Scientist: The binder covers a methionine-rich surface formed by two helical stretches and the tail of nucleoid-associated protein DEF61_05395, from Bacillota.

The target sequence is: MNQMQQMLMQAQKMQRELKKAHEQLEKEEFKVSKSGMVEITMLGSRVLKSISIDKDALEADNKEMLEESISLAINEAIEKINKANDEIETKITGQQGMLF

The starting minibinder, 65 residues long, is: SRKERAYKQGIAGFQDAGEALVDHHDDNLDAPPDDGEVNRTFKRLVEDFSAASSDIRRAIRELDS

Computed backbone of the complex, before any changes:
Amino acid sequence: MNQMQQMLMQAQKMQRELKKAHEQLEKEEFKVSKSGMVEITMLGSRVLKSISIDKDALEADNKEMLEESISLAINEAIEKINKANDEIETKITGQQGMLF
Amino acid sequence: SRKERAYKQGIAGFQDAGEALVDHHDDNLDAPPDDGEVNRTFKRLVEDFSAASSDIRRAIRELDS
């Protein structure tokens, strides 16, 4: 196998590993809890799977705090997904570069 | 830091060069084996990918210094 075909095969391997890792990430659950009041579950595809609210948090005086906690939980889950994606790309790309 | 930024830029460039190489190959599966433009572009993309790999290795060495 010549050097150019070897380089092509390495690039193909990198793309397959990236695709596989991203597909696995899309199915992964990211759970975030805030203030003991709310737990959200988001998939790595950024689909919001569920919101679970503690019964005691459903008092009228908690409306604004609950709304803020939900927003913060969703935003934190998105940040975790973005970080996980960046780590996958850095790990796989860095490993392939070191093989050459 | 500058060294860490160079490493992350190297990661992105290596990924881009690999994608371009594979896309060119996949887009030209039916080209005749003696197509000069396809072969010339393939060689350039291989050279770009190889150079990007060398850049990552250099960036890793500089992080350790």
């Amino acid at each position: 196998m010549n050097q150019m075909q070897q380089m092509l095969m390495q690039a193909q391997k990198m793309q397959r590993e990236l695709k596989k890792a991203h597909e696995q990430l899309e199915k992964e659950e990211f759970k975030v809890s805030k203030s003991g009041m709310v737990e959200i579950t988001m998939l790595g595809s950024r689909v919001l799977k569920s919101i679970s609210i503690d019964k005691d948090a459903l008092e009228a005086d908690n409306k604004e705090m609950l709304e803020e906690s939900i927003s913060l939980a969703i935003n934190e889950a998105i940040e975790k997904i973005n970080k996980a994606n960046d780590e996958i790309e850095t790990k796989i790309t860095g490993q392939q570069g070191m093989l050459f | 830091s500058r060294k860490e930024r160079a490493y992350k830029q190297g990661i992105a460039g290596f990924q881009d060069a690999g994608e371009a190489l594979v896309d060119h190959h996949d887009d030209n599966l039916d080209a005749p084996p003696d197509d000069g433009e396809v072969n010339r572009t393939f060689k350039r993309l291989v050279e770009d990918f190889s150079a990007a790999s060398s850049d990552i290795r250099r960036a890793i060495r500089e992080l350790d210094s």

How do we judge edits to it?

Colleague: Each design is compared with the best so far, the template. All structures and outcomes here are a model's predictions, plausible but unconfirmed by measurement.

Scientist: In the binder's first helix, what comes of changing phenylalanine 14 to serine and glutamine 15 to asparagine?

Colleague: That design ranks far lower. In the template, Phe14 rests against the target's Met14, Thr93, Gln96 and Gly97, and Gln15 against its Leu18 and Thr93. The shorter pair yields no reliable binding arrangement, probably through lost packing, though neither edit can be blamed alone.

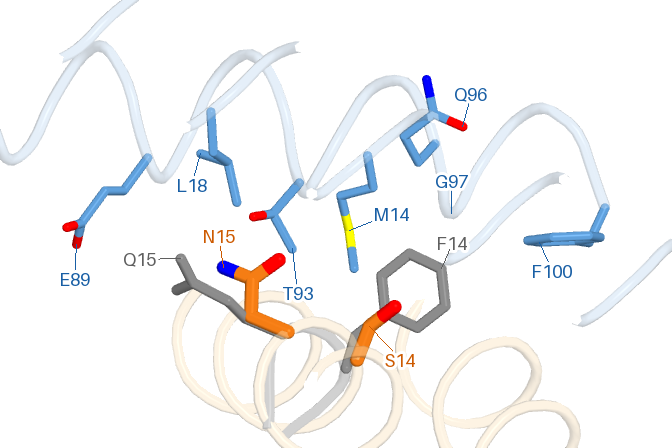
Phenylalanine 14 to serine and glutamine 15 to asparagine, overlaid on the template's pose, with old side chains gray, new ones orange, and target residues including Met14, Leu18 and Thr93 blue. Here and below, any dashes link polar atoms that lie close in one sampled model; some don't hold up in repeat predictions, and the text doesn't count them.

Scientist: And lysine 43 to methionine, in the second helix?

Colleague: It is predicted to bind much more weakly. Lys43 lies against target Met4, whereas the methionine design has no dependable placement. That contact doesn't explain so large a loss.

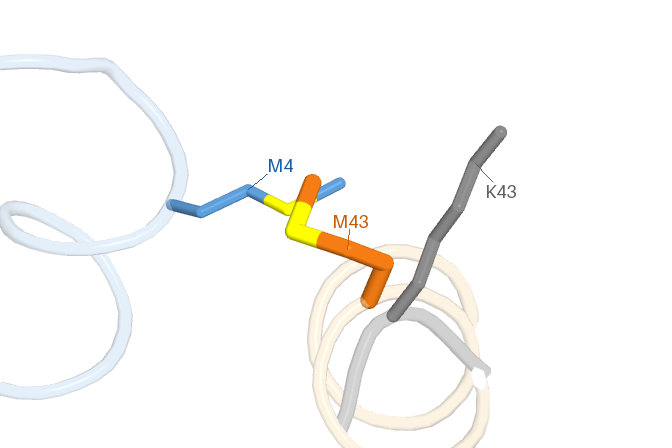
Lysine 43 to methionine, overlaid on the template's pose beside target Met4.

Scientist: What about leucine 21 to phenylalanine, in the first helix?

Colleague: This ranks far lower. Leu21 meets target Leu8, and with phenylalanine the complex becomes uncertain. Both are hydrophobic, so the rigid ring may simply be too bulky.

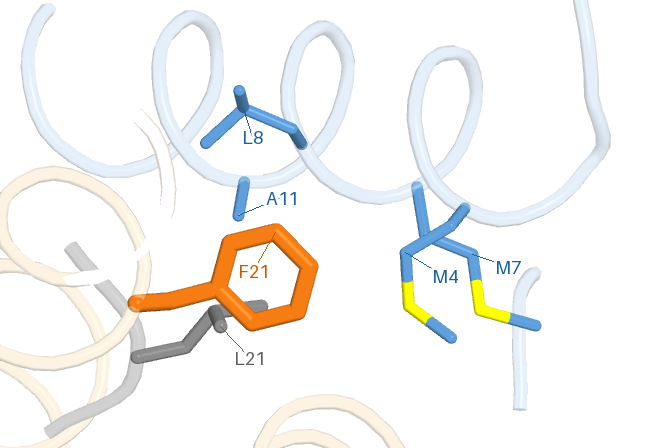
Leucine 21 to phenylalanine, near target Met4, Met7, Leu8 and Ala11.

Scientist: How does serine 53 to glutamine fare, in the second helix?

Colleague: It is predicted to bind much more tightly and becomes the template. Ser53 hydrogen-bonds to the target's Gly97 backbone and touches its Phe100. Gln53 instead bonds to the Gln96 backbone and lies against Gly97, while binder Gln15 gains contact with target Glu89. The longer side chain may reach the backbone more comfortably.

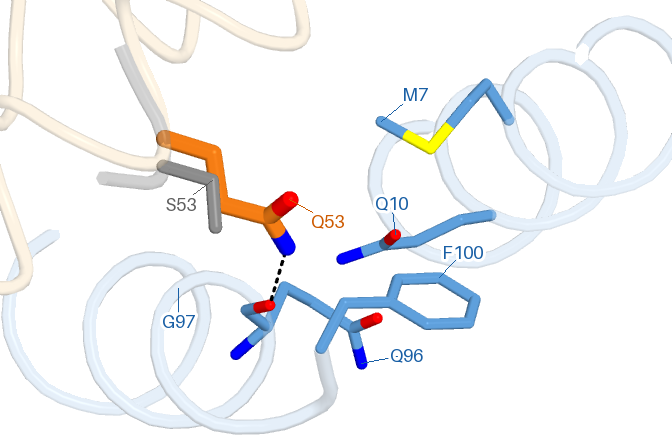
Serine 53 to glutamine, near target Gln96, Gly97 and Phe100.

Scientist: Suppose we change valine 22 to tyrosine, in the first helix?

Colleague: The design ranks far lower. Val22 nestles among the target's Ala11, Gln12 and Gln15. With tyrosine no convincing complex emerges, which suggests too little room for a ring.

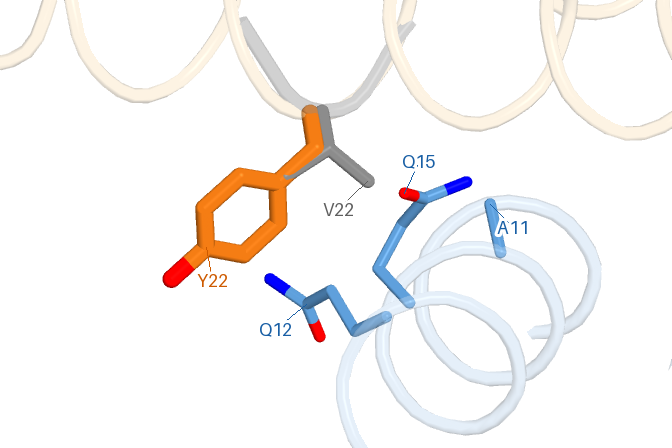
Valine 22 to tyrosine, overlaid on the template's pose by target Ala11, Gln12 and Gln15.

Scientist: What about glycine 18 to serine, in the first helix, with glutamine 53 to leucine?

Colleague: Predicted binding is much weaker, and the binder's position is unresolved. Gly18 only grazes the target's Ala11, Met14 and Gln15, where serine might crowd, and leucine's side chain cannot keep the hydrogen bond to target Gln96. Either edit could be responsible.

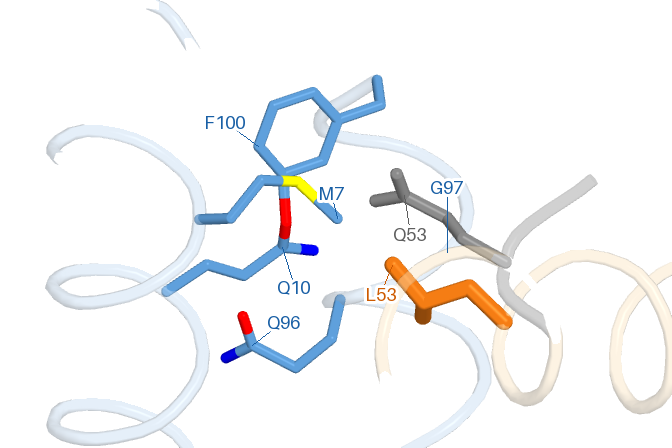
Glutamine 53 to leucine, near target Gln96, Gly97 and Phe100.

Scientist: And leucine 21 to glutamine with phenylalanine 49 to aspartate, one in each helix?

Colleague: Together they rank far lower, without a trustworthy arrangement. Leu21 covers target Leu8, and Phe49 spans the target's Met7, Gln10, Ala11 and Met14. Burying polar or charged groups on this largely nonpolar patch is probably costly, though the two effects can't be separated.

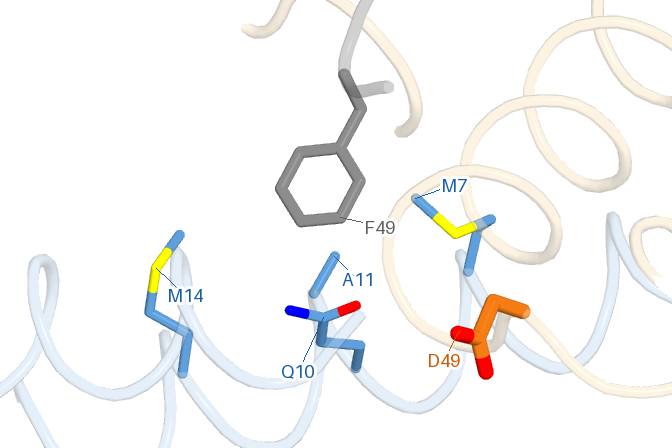
Phenylalanine 49 to aspartate, overlaid on the template's pose by target Met7, Gln10, Ala11 and Met14.

Scientist: How about phenylalanine 14 to histidine with valine 22 to isoleucine?

Colleague: The pair is predicted to bind much more weakly, and its contacts are uncertain. Histidine offers a smaller, more polar ring to the target's Met14 and Thr93, while isoleucine adds bulk near its Ala11. Either or both might spoil the fit.

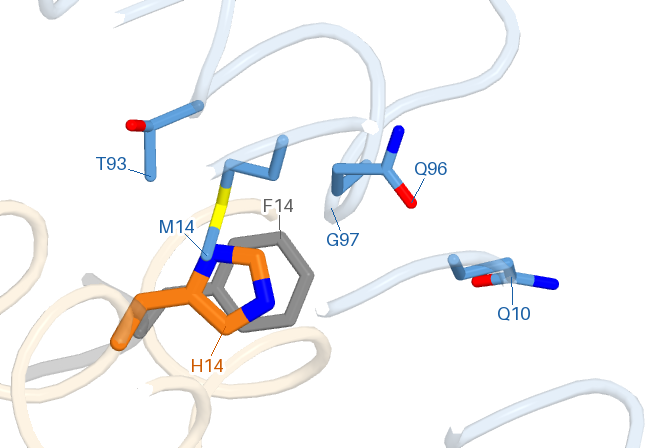
Phenylalanine 14 to histidine, near target Met14, Thr93, Gln96 and Gly97.

Scientist: What happens with tyrosine 7 to aspartate, early in the first helix, and glutamine 53 to isoleucine?

Colleague: That design ranks far lower and cannot be placed reliably. It gives up both the ring lying on target Thr90 and the amide bonding to target Gln96, so the cause is ambiguous.

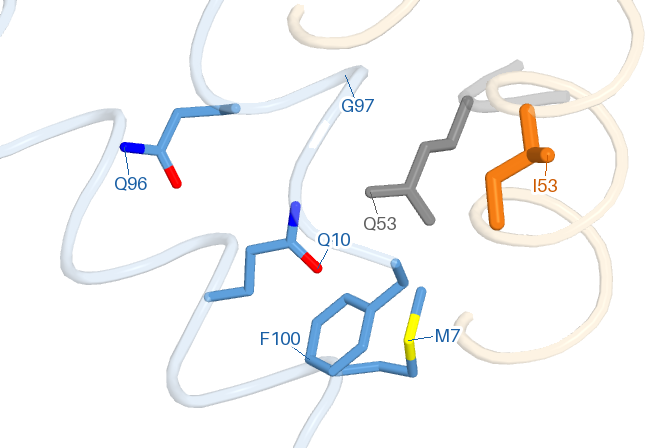
Glutamine 53 to isoleucine, overlaid on the template's pose by target Gln96, Gly97 and Phe100.

Scientist: And isoleucine 60 to lysine, late in the second helix?

Colleague: It ranks higher and becomes the template. Lys60 still lies against target Met98, presumably using its hydrocarbon stem. Binder Gln53 gains a hydrogen bond to the target's Gly97 backbone, and binder Ile56 now touches Gly97 and Met98. Meanwhile the binder's Tyr7, Phe14 and Gln15 lose contact with target Thr90, Gln96 and Glu89, respectively. The benefit may come from settling toward the tail.

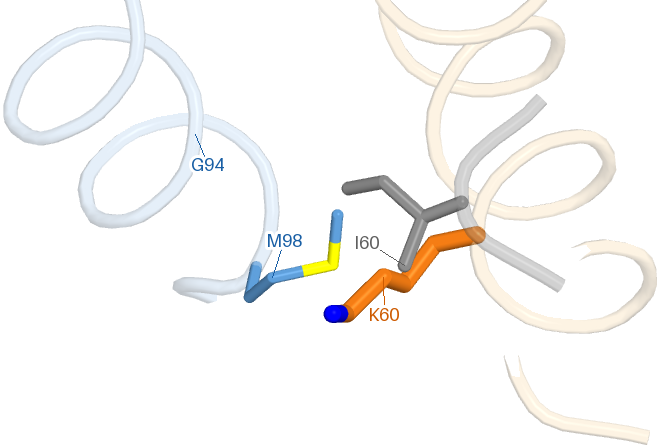
Isoleucine 60 to lysine, near target Gly94 and Met98.

Scientist: In the first helix, what about isoleucine 11 to threonine with glutamine 15 to lysine?

Colleague: This design is predicted to bind more tightly, so both edits enter the template. Thr11 keeps isoleucine's contacts with target Thr90 and Thr93. Lys15 stays on target Leu18, drops glutamine's hydrogen bond to Thr93 and reaches Glu89. Opposite charges may help there, but neither edit is seen alone.

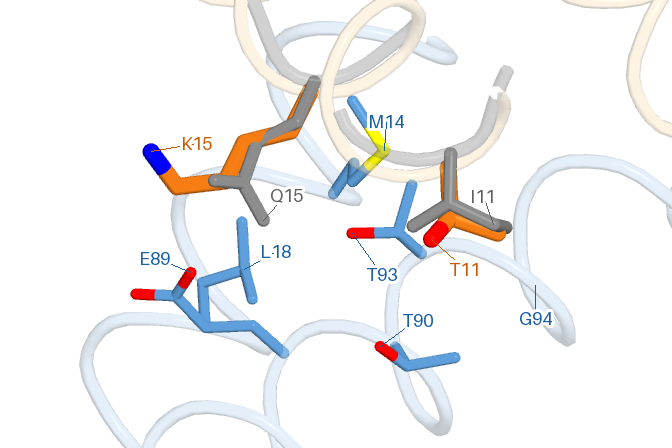
Glutamine 15 to lysine and isoleucine 11 to threonine, near target Leu18, Glu89, Thr90 and Thr93.

Scientist: What does glutamine 53 to lysine do?

Colleague: It ranks about level, and the template stays. Gln53 now bonds to the target backbone at Gly97 and Leu99. Lysine keeps the Leu99 bond and trades the other for target Gln10, while binder Arg57 gains a bond to the target's Met98 backbone. These exchanges seem to balance.

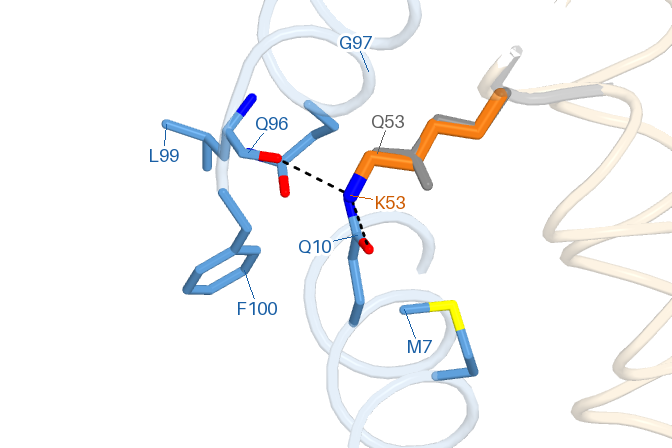
Glutamine 53 to lysine, near target Gln10, Gly97 and Leu99.

Scientist: And phenylalanine 42 to methionine, in the second helix?

Colleague: Predicted binding is essentially unchanged, so Phe42 remains. The ring touches target Met4 and Leu8, whereas methionine touches only Met4. A flexible hydrophobic side chain apparently suffices.

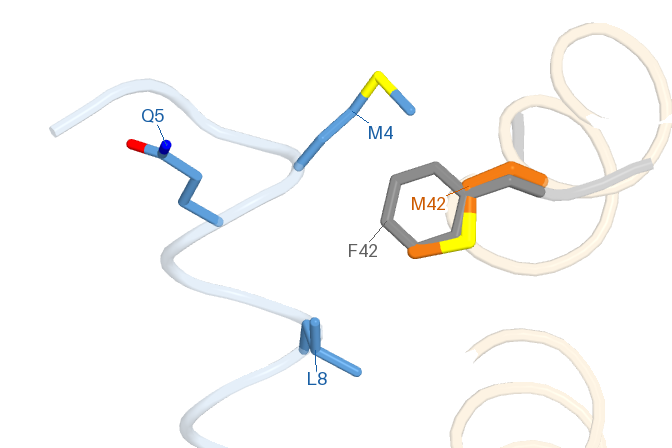
Phenylalanine 42 to methionine, near target Met4, Gln5 and Leu8.

Scientist: How about glutamate 19 to threonine, in the first helix?

Colleague: It ranks about the same and isn't carried forward. Glu19 merely brushes target Gln15, while Thr19 hydrogen-bonds to it. Such a bond may gain little over bonding to water.

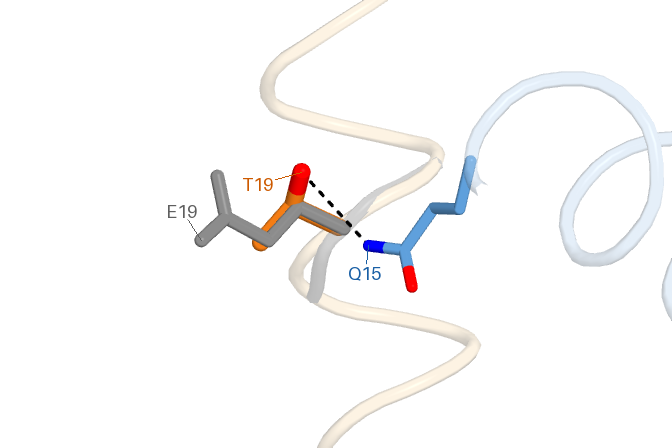
Glutamate 19 to threonine, beside target Gln15.

Scientist: What comes of glutamine 53 to phenylalanine?

Colleague: The design is predicted to bind much more weakly. The ring lies against target Gly97 and Phe100, but the backbone hydrogen bonds vanish, and binder Ile56 loses target Met98. Packing apparently cannot replace the polar contacts here.

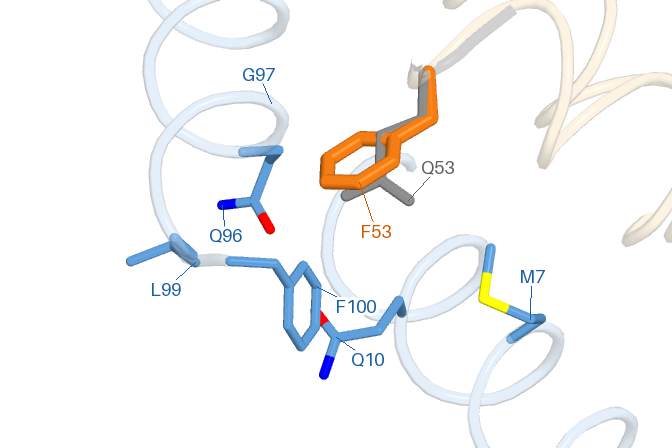
Glutamine 53 to phenylalanine, near target Gly97, Leu99 and Phe100.

Scientist: And glutamine 53 to arginine?

Colleague: The ranking hardly moves, so glutamine stays. Arg53 loses the backbone bonds, but hydrogen-bonds to target Gln10 and rests against Met7, Gly97 and Phe100. A long polar side chain seems able to use different partners.

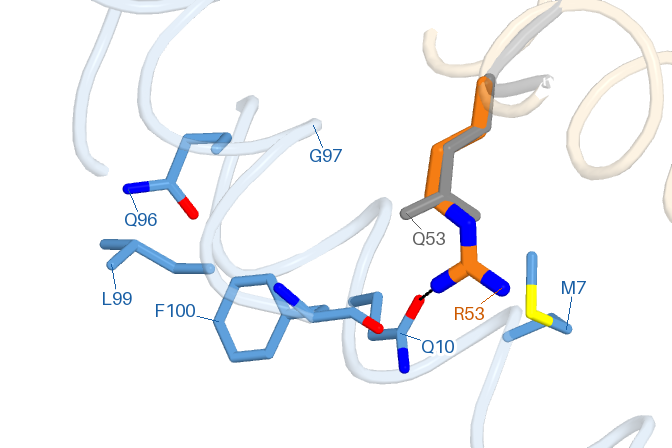
Glutamine 53 to arginine, near target Met7, Gln10, Gly97 and Phe100.

Scientist: Which design ranks highest overall?

Colleague: The one combining serine 53 to glutamine, isoleucine 60 to lysine, isoleucine 11 to threonine and glutamine 15 to lysine. It ranks far above the start, with a confidently predicted interface.

Its sequence is: SRKERAYKQGTAGFKDAGEALVDHHDDNLDAPPDDGEVNRTFKRLVEDFSAAQSDIRRAKRELDS

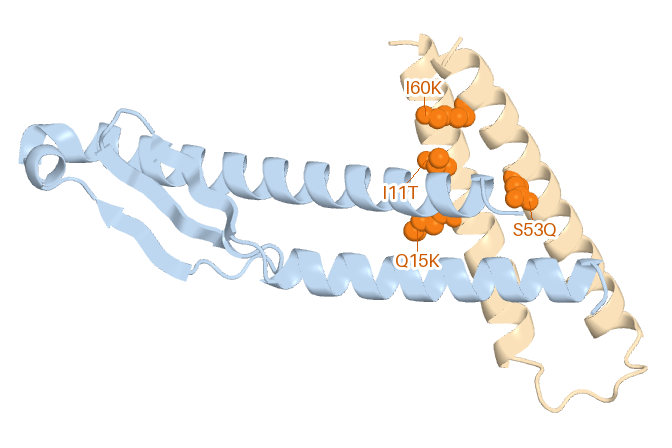
The whole final complex, with the target pale blue, the binder pale orange, and side chains that differ from the start as orange spheres.

Scientist: So what does this target want from a binder?

Colleague: The predictions favor a closely fitted hydrophobic face. The binder's aromatic Phe14 and Phe49 both meet target Met14, while its smaller Leu21 and Val22 cover target Leu8 and Ala11. Its Phe42, Lys43 and Val46 gather on target Met4, with methionine tolerated at 42.

Toward the target's tail, they favor a long hydrogen-bond donor at binder position 53, whether glutamine, lysine or arginine, alongside Ile56, Arg57 and Lys60 on target Met98. In the first helix, Thr11 and Lys15 are favored as a pair.

They argue against aromatic rings at binder positions 21, 22 and 53, and against methionine at 43. Polar replacements at 14 or 49, and leucine or isoleucine at 53, also look risky, though that evidence comes only from paired edits.